Binder design against a Brevibacillus methyl-accepting transducer domain-containing protein

Target sequence: MKEGAETQYLSAKESARSMEDFSVAIQRVSEGSMNIFSASQQALDKAESGTVTINEMKDQVQVIASVTHETNASVSVLNRYSLQIGEVLRSISQIANQTKLLALNASIEAARAGEHGSGFAVVAGEVRKLAEESTSATDQIASLLYNIQHESSIISEKMKM

Starting binder: DVREALKEIALEFAKKLEERIERIFERYEKESPLSEGDKELLKKFRKQYNEQFPKDYEKILRL

Predicted structure:
Amino acid sequence: MKEGAETQYLSAKESARSMEDFSVAIQRVSEGSMNIFSASQQALDKAESGTVTINEMKDQVQVIASVTHETNASVSVLNRYSLQIGEVLRSISQIANQTKLLALNASIEAARAGEHGSGFAVVAGEVRKLAEESTSATDQIASLLYNIQHESSIISEKMKM
Amino acid sequence: DVREALKEIALEFAKKLEERIERIFERYEKESPLSEGDKELLKKFRKQYNEQFPKDYEKILRL
């Protein structure tokens, strides 16, 4: 009878410790659940912030697309101006070439006149030199114009990418 | 207007070229003793130039 009562007491004491251990375990589960809830709320906040960032990136891409369109329009205008400069340059070159041809003919007439055209030959030479200087200047401008057209083509091609 | 500005540049070039050539003609008429052959050739060349220049100038005006 004494051993039976002692066994019940020890079992009750062990049960109380087990209940205490369960209480501690439940508290830890409760704390873990609150930590999971807090971590879940942080994940939602980060997802919302990520959505805001993506929308800002979308707006920036739209700005880039608009600037690209404006750049293409500006390159088109530059190409049109380059063509207009080319027309004016051809007119200047024609004047210089016509003057050079007149001076060449004058030099031939001076040579045919021999000593009687030797003074005039100097005049024809000076006019021809002036025409050649004009032609050289137009050739330099034509080279710059070609470079402008080439760079415009490169920019236009890059905008297609 | 860029087209009008470019046209004005071409007109100014034509006028300045004509002025420089005229100064060459005047220099040799006034300061150099030209032979009769030289004088005749200069008159012919000046006439040819004066016939051509208005045509070239008109082309620029029509741009």
């Amino acid at each position: 009878m004494k051993e039976g009562a002692e066994t019940q007491y020890l079992s009750a004491k062990e049960s109380a410790r087990s209940m205490e251990d369960f209480s501690v375990a439940i508290q830890r589960v409760s704390e873990g659940s609150m930590n999971i809830f807090s971590a879940s709320q942080q994940a939602l906040d980060k997802a919302e912030s990520g959505t805001v960032t993506i929308n800002e990136m979308k707006d920036q891409v739209q700005v880039i697309a608009s600037v690209t369109h404006e750049t293409n329009a500006s390159v088109s205008v530059l190409n049109r101006y380059s063509l207009q400069i080319g027309e004016v340059l051809r007119s200047i070159s024609q004047i210089a070439n016509q003057t050079k041809l007149l001076a060449l003919n004058a030099s031939i007439e001076a040579a045919r006149a021999g000593e009687h055209g030797s003074g005039f030959a100097v005049v024809a030479g000076e006019v021809r030199k002036l025409a050649e200087e004009s032609t050289s200047a137009t050739d330099q401008i034509a080279s710059l114009l070609y470079n402008i057209q080439h760079e415009s083509s490169i920019i236009s091609e890059k905008m297609k990418m | 207007d860029v087209r009008e500005a470019l046209k004005e540049i071409a007109l100014e070039f034509a006028k300045k070229l004509e002025e420089r050539i005229e100064r060459i003609f005047e220099r040799y008429e006034k300061e150099s003793p030209l032979s009769e052959g030289d004088k005749e050739l200069l008159k012919k060349f000046r006439k040819q130039y004066n016939e051509q220049f208005p045509k070239d100038y008109e082309k620029i005006l029509r741009l």

All structures and effects reported here came from a structural model and are plausible predictions that no experiment has checked.

1. The first step combined p.Arg3Met, p.Ala10Arg, p.Phe13Asn and p.Ile24Val, and was far inferior to the starting binder by the score. The model could not place it reliably. Originally, Arg3 formed a salt bridge with target Glu87, Ala10 touched target Ile92, Phe13 covered target Ile92, Ile95 and Ser134, and Ile24 met target Glu126 and Val127. Putting a small polar amide on Phe13's largely hydrophobic patch was a plausible cause. The start remained the running best.

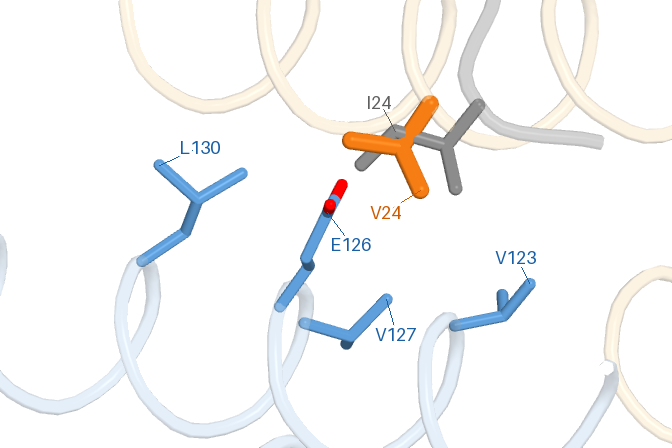
The p.Ile24Val mutation near target Val123, Glu126, Val127 and Leu130, with the old side chain gray, the new one orange and target residues blue. In every panel, a dashed line is a polar contact in that particular model; the text counts only contacts that most of the models share.

2. Together, p.Leu17Glu, p.Arg20Leu, p.Asp38Ala and p.Gln52His were predicted to weaken binding greatly and were discarded. No dependable complex emerged. Leu17 and Arg20 had rested on target Leu130, Arg20 also pairing with target Glu133, and Gln52 had touched target Leu102. Asp38 had hydrogen-bonded to the target backbone at His116, Gly119 and Phe120. Alanine cannot make side-chain hydrogen bonds, and Glu17 brought charge to a nonpolar contact, so either could have contributed.

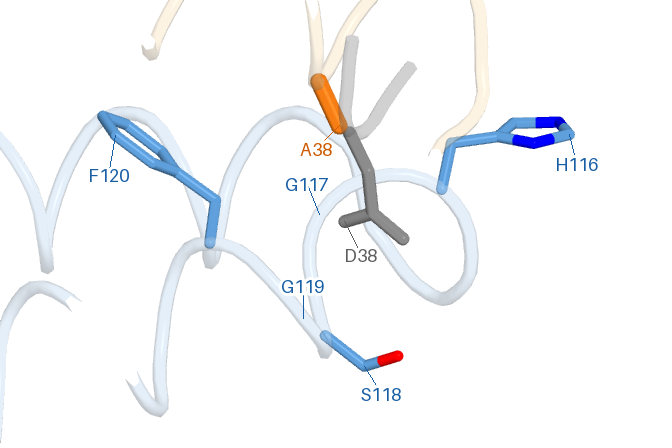
The p.Asp38Ala mutation beside the target stretch from His116 to Phe120.

3. With p.Leu6Arg and p.Leu41Met, the design was about level with the running best by the score. Leu6 had touched target Gln84 and Ile85, whereas Arg6 met Gln84 and Val88 and formed a salt bridge with Glu87. Met41 kept leucine's contact with target Phe120 and extended to Ala113 and Gly117. However, binder Arg3 lost its own bridge and Ala10 left target Ile92, so gains and losses may have cancelled. Neither mutation was kept.

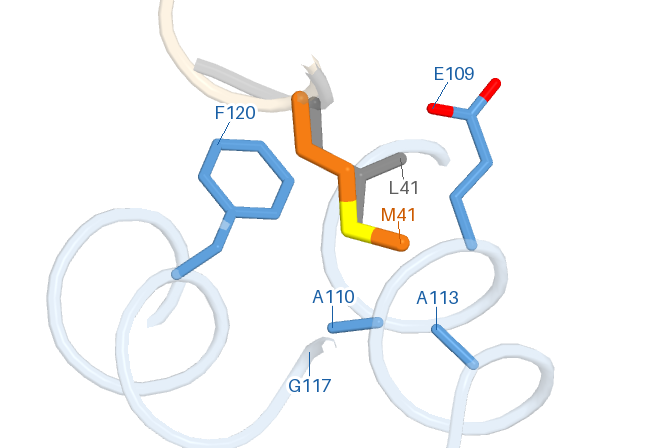
The p.Leu41Met mutation near target Ala113, Gly117 and Phe120.

4. The set p.Ile21Val, p.Leu41Met, p.Tyr49Leu and p.Pro54Lys was predicted to strengthen binding and became the running best. In the binder's second helix, Tyr49 had only grazed target Thr99 and Leu102, but Leu49 settled against Leu102 and Val127. Met41 reached target Ala113 as well as Phe120, while Val21 kept target Val127 and gave up Leu130. Binder Ile21's neighbours on the target, Val123 and Ala124, gained contacts from binder Leu42 and Phe45, respectively. Position 54 had no lasting target contact, though removing proline may have steadied the helix. A closer hydrophobic fit was a reasonable explanation, but no single mutation could be credited.

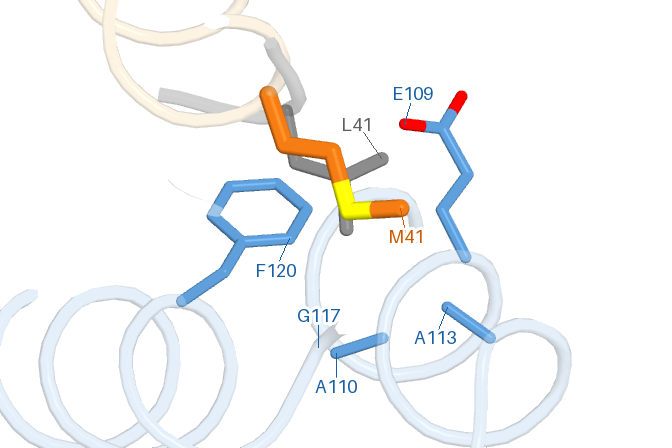
The p.Leu41Met mutation with target Glu109, Ala113 and Phe120.

5. Next came p.Arg3Phe, p.Ala14Asp, p.Phe25His and p.Asp56Thr, which proved inferior by the score and were dropped. Position 3 traded its salt bridge with target Glu87 for contact with Gln84. Ala14 had made no consistent contact, whereas Asp14 lay against target Ile95. His25 and Thr56 retained target Val123 and Ile95, respectively, but binder Ile60 lost Ile95. Placing charged Asp14 and polar His25 on hydrophobic side chains probably carried a cost.

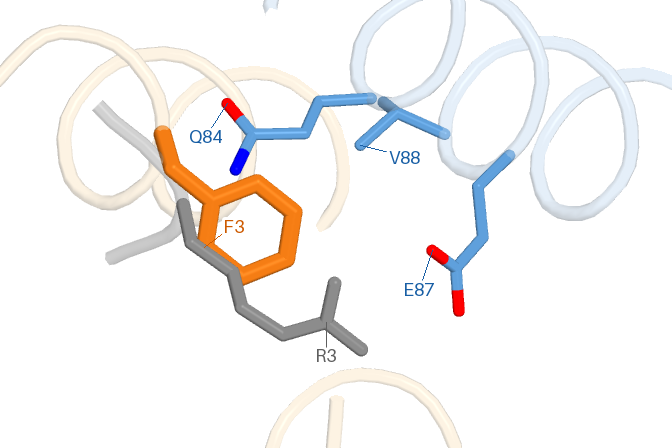
The p.Arg3Phe mutation near target Gln84, Glu87 and Val88.

6. Binding was predicted to strengthen with p.Ala10Lys and p.Leu42Ile, and this design became the running best. Ala10 had only brushed target Val88 and Ile92. Lys10 lay along target Val88 and Ser91 and formed a salt bridge with Glu87, which binder Arg3 released. Lysine plausibly suited the site by offering a nonpolar stem and a charged tip. Ile42 touched target Phe120 and Val123 just as leucine had, so the contacts pointed toward Lys10, although it was not tested alone.

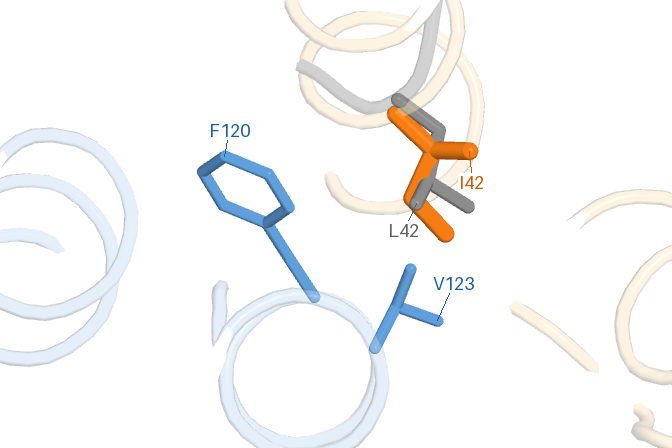
The p.Leu42Ile mutation against target Phe120 and Val123.

7. A variant carrying p.Ile24Glu, p.Tyr28Phe, p.Ser35Phe and p.Asp56Ser was far inferior by the score and was set aside. Ile24 had met target Glu126 and Val127; Glu24 lost the valine and put a negative charge beside Glu126. That target residue also lost its hydrogen bond from binder Tyr28 and its salt bridge with binder Arg27. In the binder loop, Phe35 gave up serine's hydrogen bond to the target His116 backbone, while Ser56 still touched target Ile95. Charge repulsion and the lost loop anchor were likely contributors.

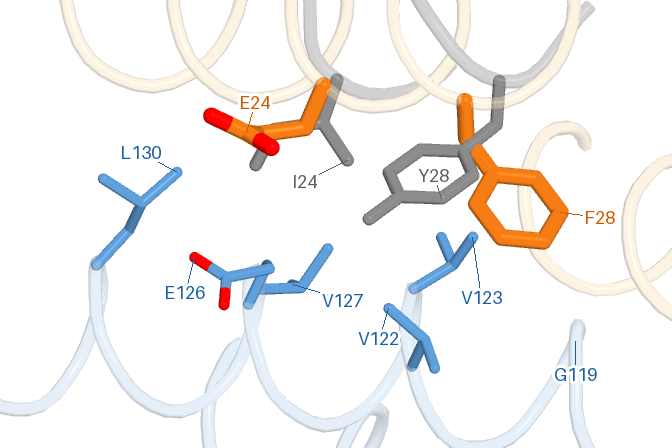
The p.Tyr28Phe and p.Ile24Glu mutations near target Val122, Val123, Glu126 and Val127.

8. Introducing p.Ile24Trp, p.Tyr28Met, p.Ile42Phe and p.Leu49Ser was predicted to weaken binding sharply, leaving the running best unchanged. The binder's position became uncertain. The original residues had together covered target Leu102, Phe120, Val122, Val123, Glu126 and Val127. Bulky rings at 24 and 42 may have crowded this surface, while Ser49 probably offered too little nonpolar area to replace leucine.

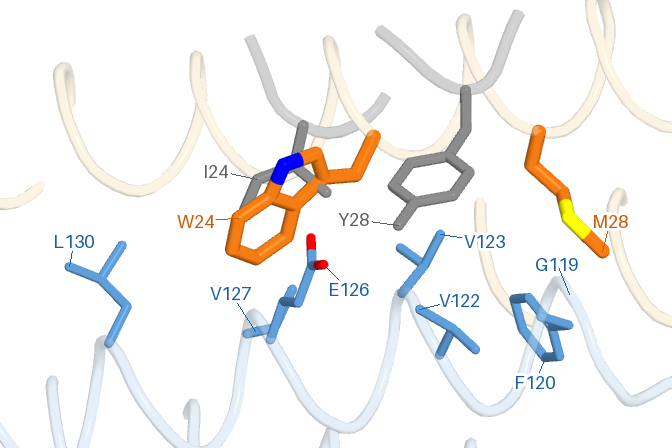
The p.Ile24Trp and p.Tyr28Met mutations near target Val122, Val123, Glu126 and Val127.

9. The pair p.Leu17Met and p.Tyr28Glu left predicted binding about the same and was not adopted. Met17 preserved leucine's contact with target Leu130 and added Thr99 and Ala131. Tyr28 had touched target Val122 and Val123 and hydrogen-bonded to Glu126; Glu28 kept only Val123 and sat near the like-charged Glu126. Either the methionine compensated, or the tyrosine mattered less than its contacts suggested.

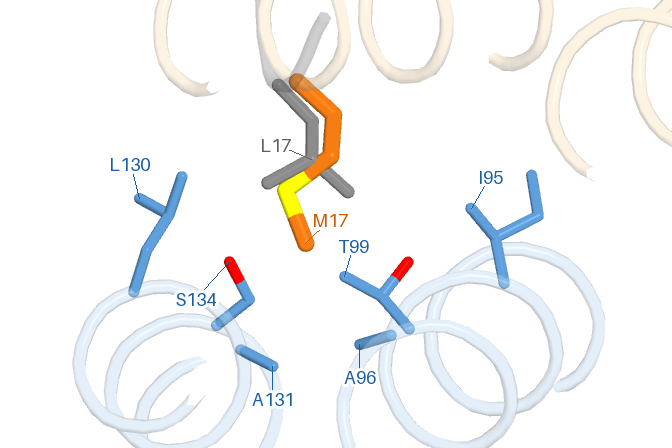
The p.Leu17Met mutation near target Thr99, Leu130 and Ala131.

10. Combining p.Val2Asp with p.Tyr28Glu also made little difference by the score, and the running best stood. Val2 had leaned on target Tyr81, whereas Asp2 only skimmed Tyr81 and Gln84. Glu28 again touched target Val123 and lay near Glu126. With no new contact to offset these losses, both binder positions appeared tolerant.

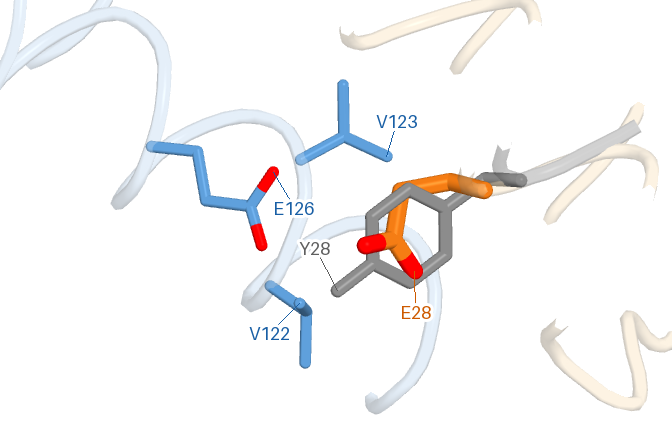
The p.Tyr28Glu mutation beside target Val122, Val123 and Glu126.

11. Predicted binding was again essentially unchanged with p.Tyr28Glu and p.Ile42Leu, so neither was retained. Glu28 touched target Val122 and Val123 without tyrosine's hydrogen bond, and binder Asp38 gained bonds to the target backbone at His116 and Ser118. Leu42 matched isoleucine's contacts with target Phe120 and Val123. The two isomers seemed interchangeable, supporting Lys10 as the source of the gain in step 6.

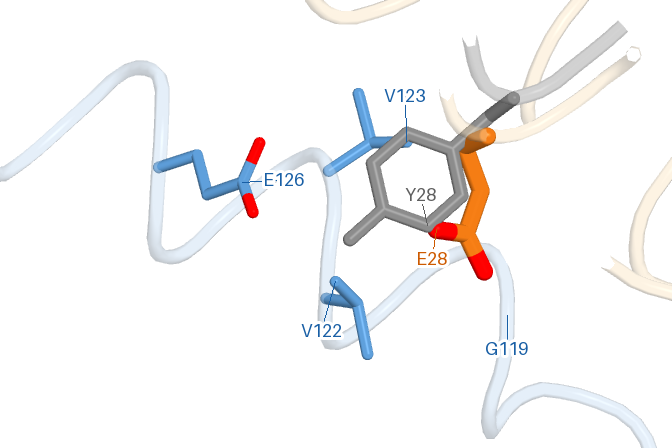
The p.Tyr28Glu mutation with target Gly119, Val122, Val123 and Glu126.

12. The step with p.Arg20Met, p.Met41Trp, p.Leu49Tyr and p.Gln52Glu was far inferior by the score and was abandoned. It yielded no trustworthy arrangement. Arg20 had touched target Leu130, Met41 target Ala113 and Phe120, and Leu49 target Leu102 and Val127, while Gln52 had hydrogen-bonded to target Gln98. Since the starting binder had accommodated Tyr49, an oversized Trp41 or a new charge at 52 beside target Leu102 seemed more suspect.

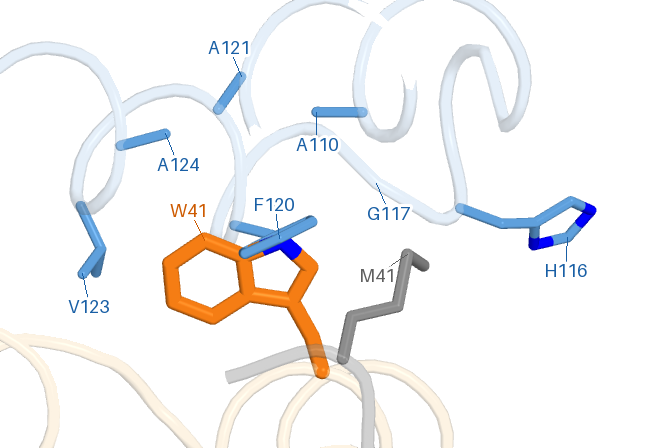
The p.Met41Trp mutation, laid onto the earlier design's pose, near target His116, Gly117 and Phe120.

13. A large weakening of binding was predicted for p.Phe45Val, p.Gln48Met, p.Leu49Trp and p.Lys59Ile, and none was kept. The model found no convincing placement. Phe45 had spanned target Leu102, Ala103, Ala106, Phe120, Ala124 and Val127, while Gln48 and Lys59 had made only glancing contacts with target Leu102 and Gln94. Valine probably left the hydrophobic pocket underfilled, and tryptophan may have been too large for Leu49's place next to it.

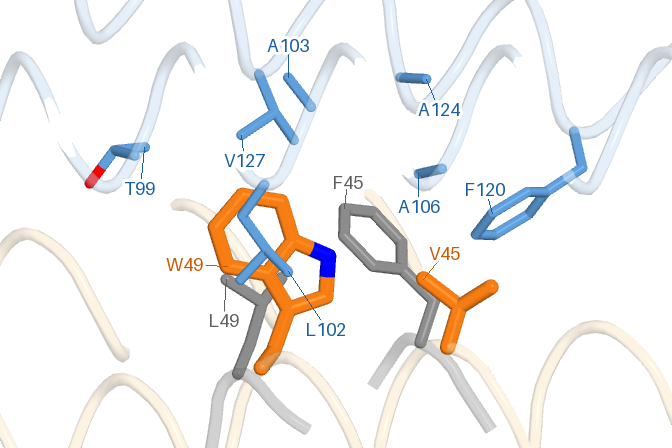
The p.Phe45Val and p.Leu49Trp mutations among target Leu102, Ala103, Ala106, Phe120 and Val127.

14. With p.Arg3Lys, p.Tyr28Arg, p.Asp56Ser and p.Leu63Met, the design was comparable by the score and did not replace the running best. Positions 3 and 63 had no persistent target contact before or after, and Ser56 touched target Ile95 as aspartate had. Arg28 kept only target Val123 and formed no salt bridge with Glu126. Position 28 thus appeared to accept either charge.

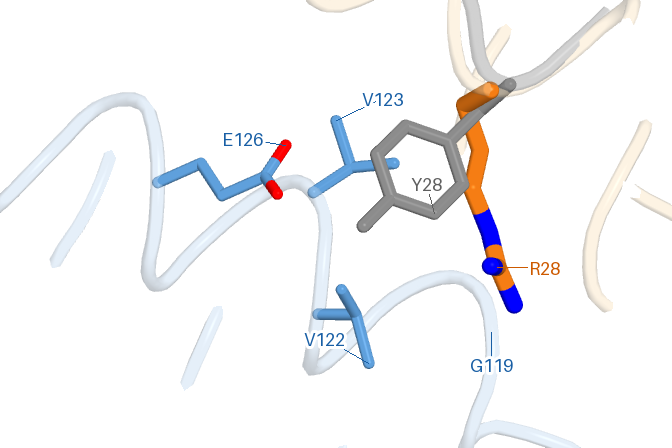
The p.Tyr28Arg mutation near target Val122, Val123 and Glu126.

15. The mutations p.Tyr28Asn and p.Met41Thr were predicted to weaken binding markedly and were rejected. Asn28 retained only target Val123. Thr41 kept target Phe120 but lost Ala113, and nearby binder Asp38 lost its contacts with target Gly117 and Gly119, including a backbone hydrogen bond. Given the earlier tolerance at 28, the short, β-branched threonine was the likelier cause, perhaps by loosening this end of the second helix.

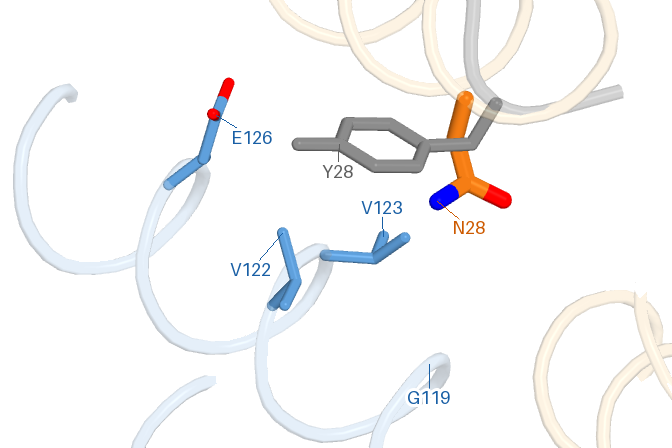
The p.Tyr28Asn mutation near target Gly119, Val122, Val123 and Glu126.

16. The combination of p.Lys10Arg, p.Phe25Leu, p.Ile42Gln and p.Phe45Asp was far inferior by the score, so the running best held. No reliable complex was modelled. Lys10 had paired with target Glu87, Phe25 had touched target Val123, and Ile42 target Phe120 and Val123. Arginine and leucine preserved the general chemistry at 10 and 25. Polar Gln42, and especially charged Asp45 in Phe45's nonpolar pocket, were more probable causes.

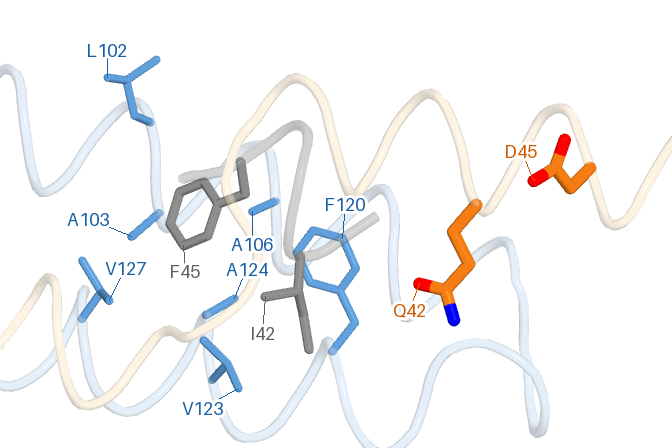
The p.Phe45Asp and p.Ile42Gln mutations, laid onto the earlier design's pose, near target Leu102, Phe120, Val123 and Val127.

17. Much weaker binding was predicted with p.Arg20Gln, p.Met41Ala, p.Ile42Pro and p.Phe45Tyr, which were not carried forward. Gln20 still touched target Leu130, but Ala41 lost target Ala113 and Pro42 lost target Val123. Tyr45 hydrogen-bonded to the target Ala103 backbone while losing Ala124 and Val127. As in step 15, a shorter residue at 41 coincided with Asp38 losing its bond to target Gly119. Proline may also have distorted the helix, so the causes could not be separated.

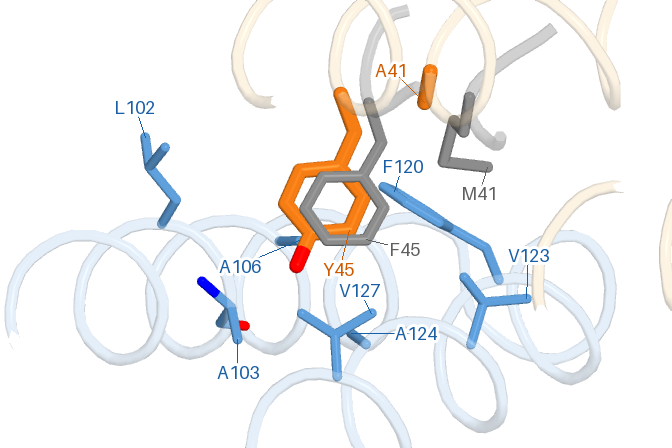
The p.Phe45Tyr and p.Met41Ala mutations near target Ala103, Phe120, Ala124 and Val127.

The best design overall came from step 6 and carried p.Ala10Lys, p.Ile21Val, p.Leu41Met, p.Leu42Ile, p.Tyr49Leu and p.Pro54Lys. It was far superior to the start by the score, and its interface was modelled with confidence.

Final binder: DVREALKEIKLEFAKKLEERVERIFERYEKESPLSEGDKEMIKKFRKQLNEQFKKDYEKILRL

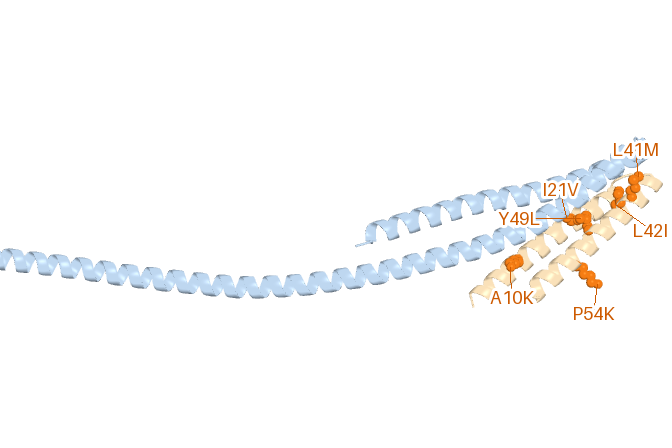
The whole final complex, with the target pale blue, the binder pale orange and side chains that differ from the start shown as orange spheres.

For this target, the predictions favored a closely fitted hydrophobic core: phenylalanine at binder position 45 between target Leu102, Phe120 and Val127, leucine at 49, methionine at 41, and leucine or isoleucine at 42. On the first helix, they favored Phe13 against target Ile92 and Ile95, with nonpolar residues at 17, 21, 24 and 25 along target Val123, Val127 and Leu130. Around that core, the preferred designs had Lys10 paired with target Glu87, and Ser35 and Asp38 bonded to the target backbone between His116 and Phe120. Binder positions 2, 28, 56 and 63 appeared more permissive. Although the evidence came from combined mutations, the predictions argued against charges on hydrophobic contacts, an acid at 24, short residues at 41 or 45, tryptophan in the core and proline at 42.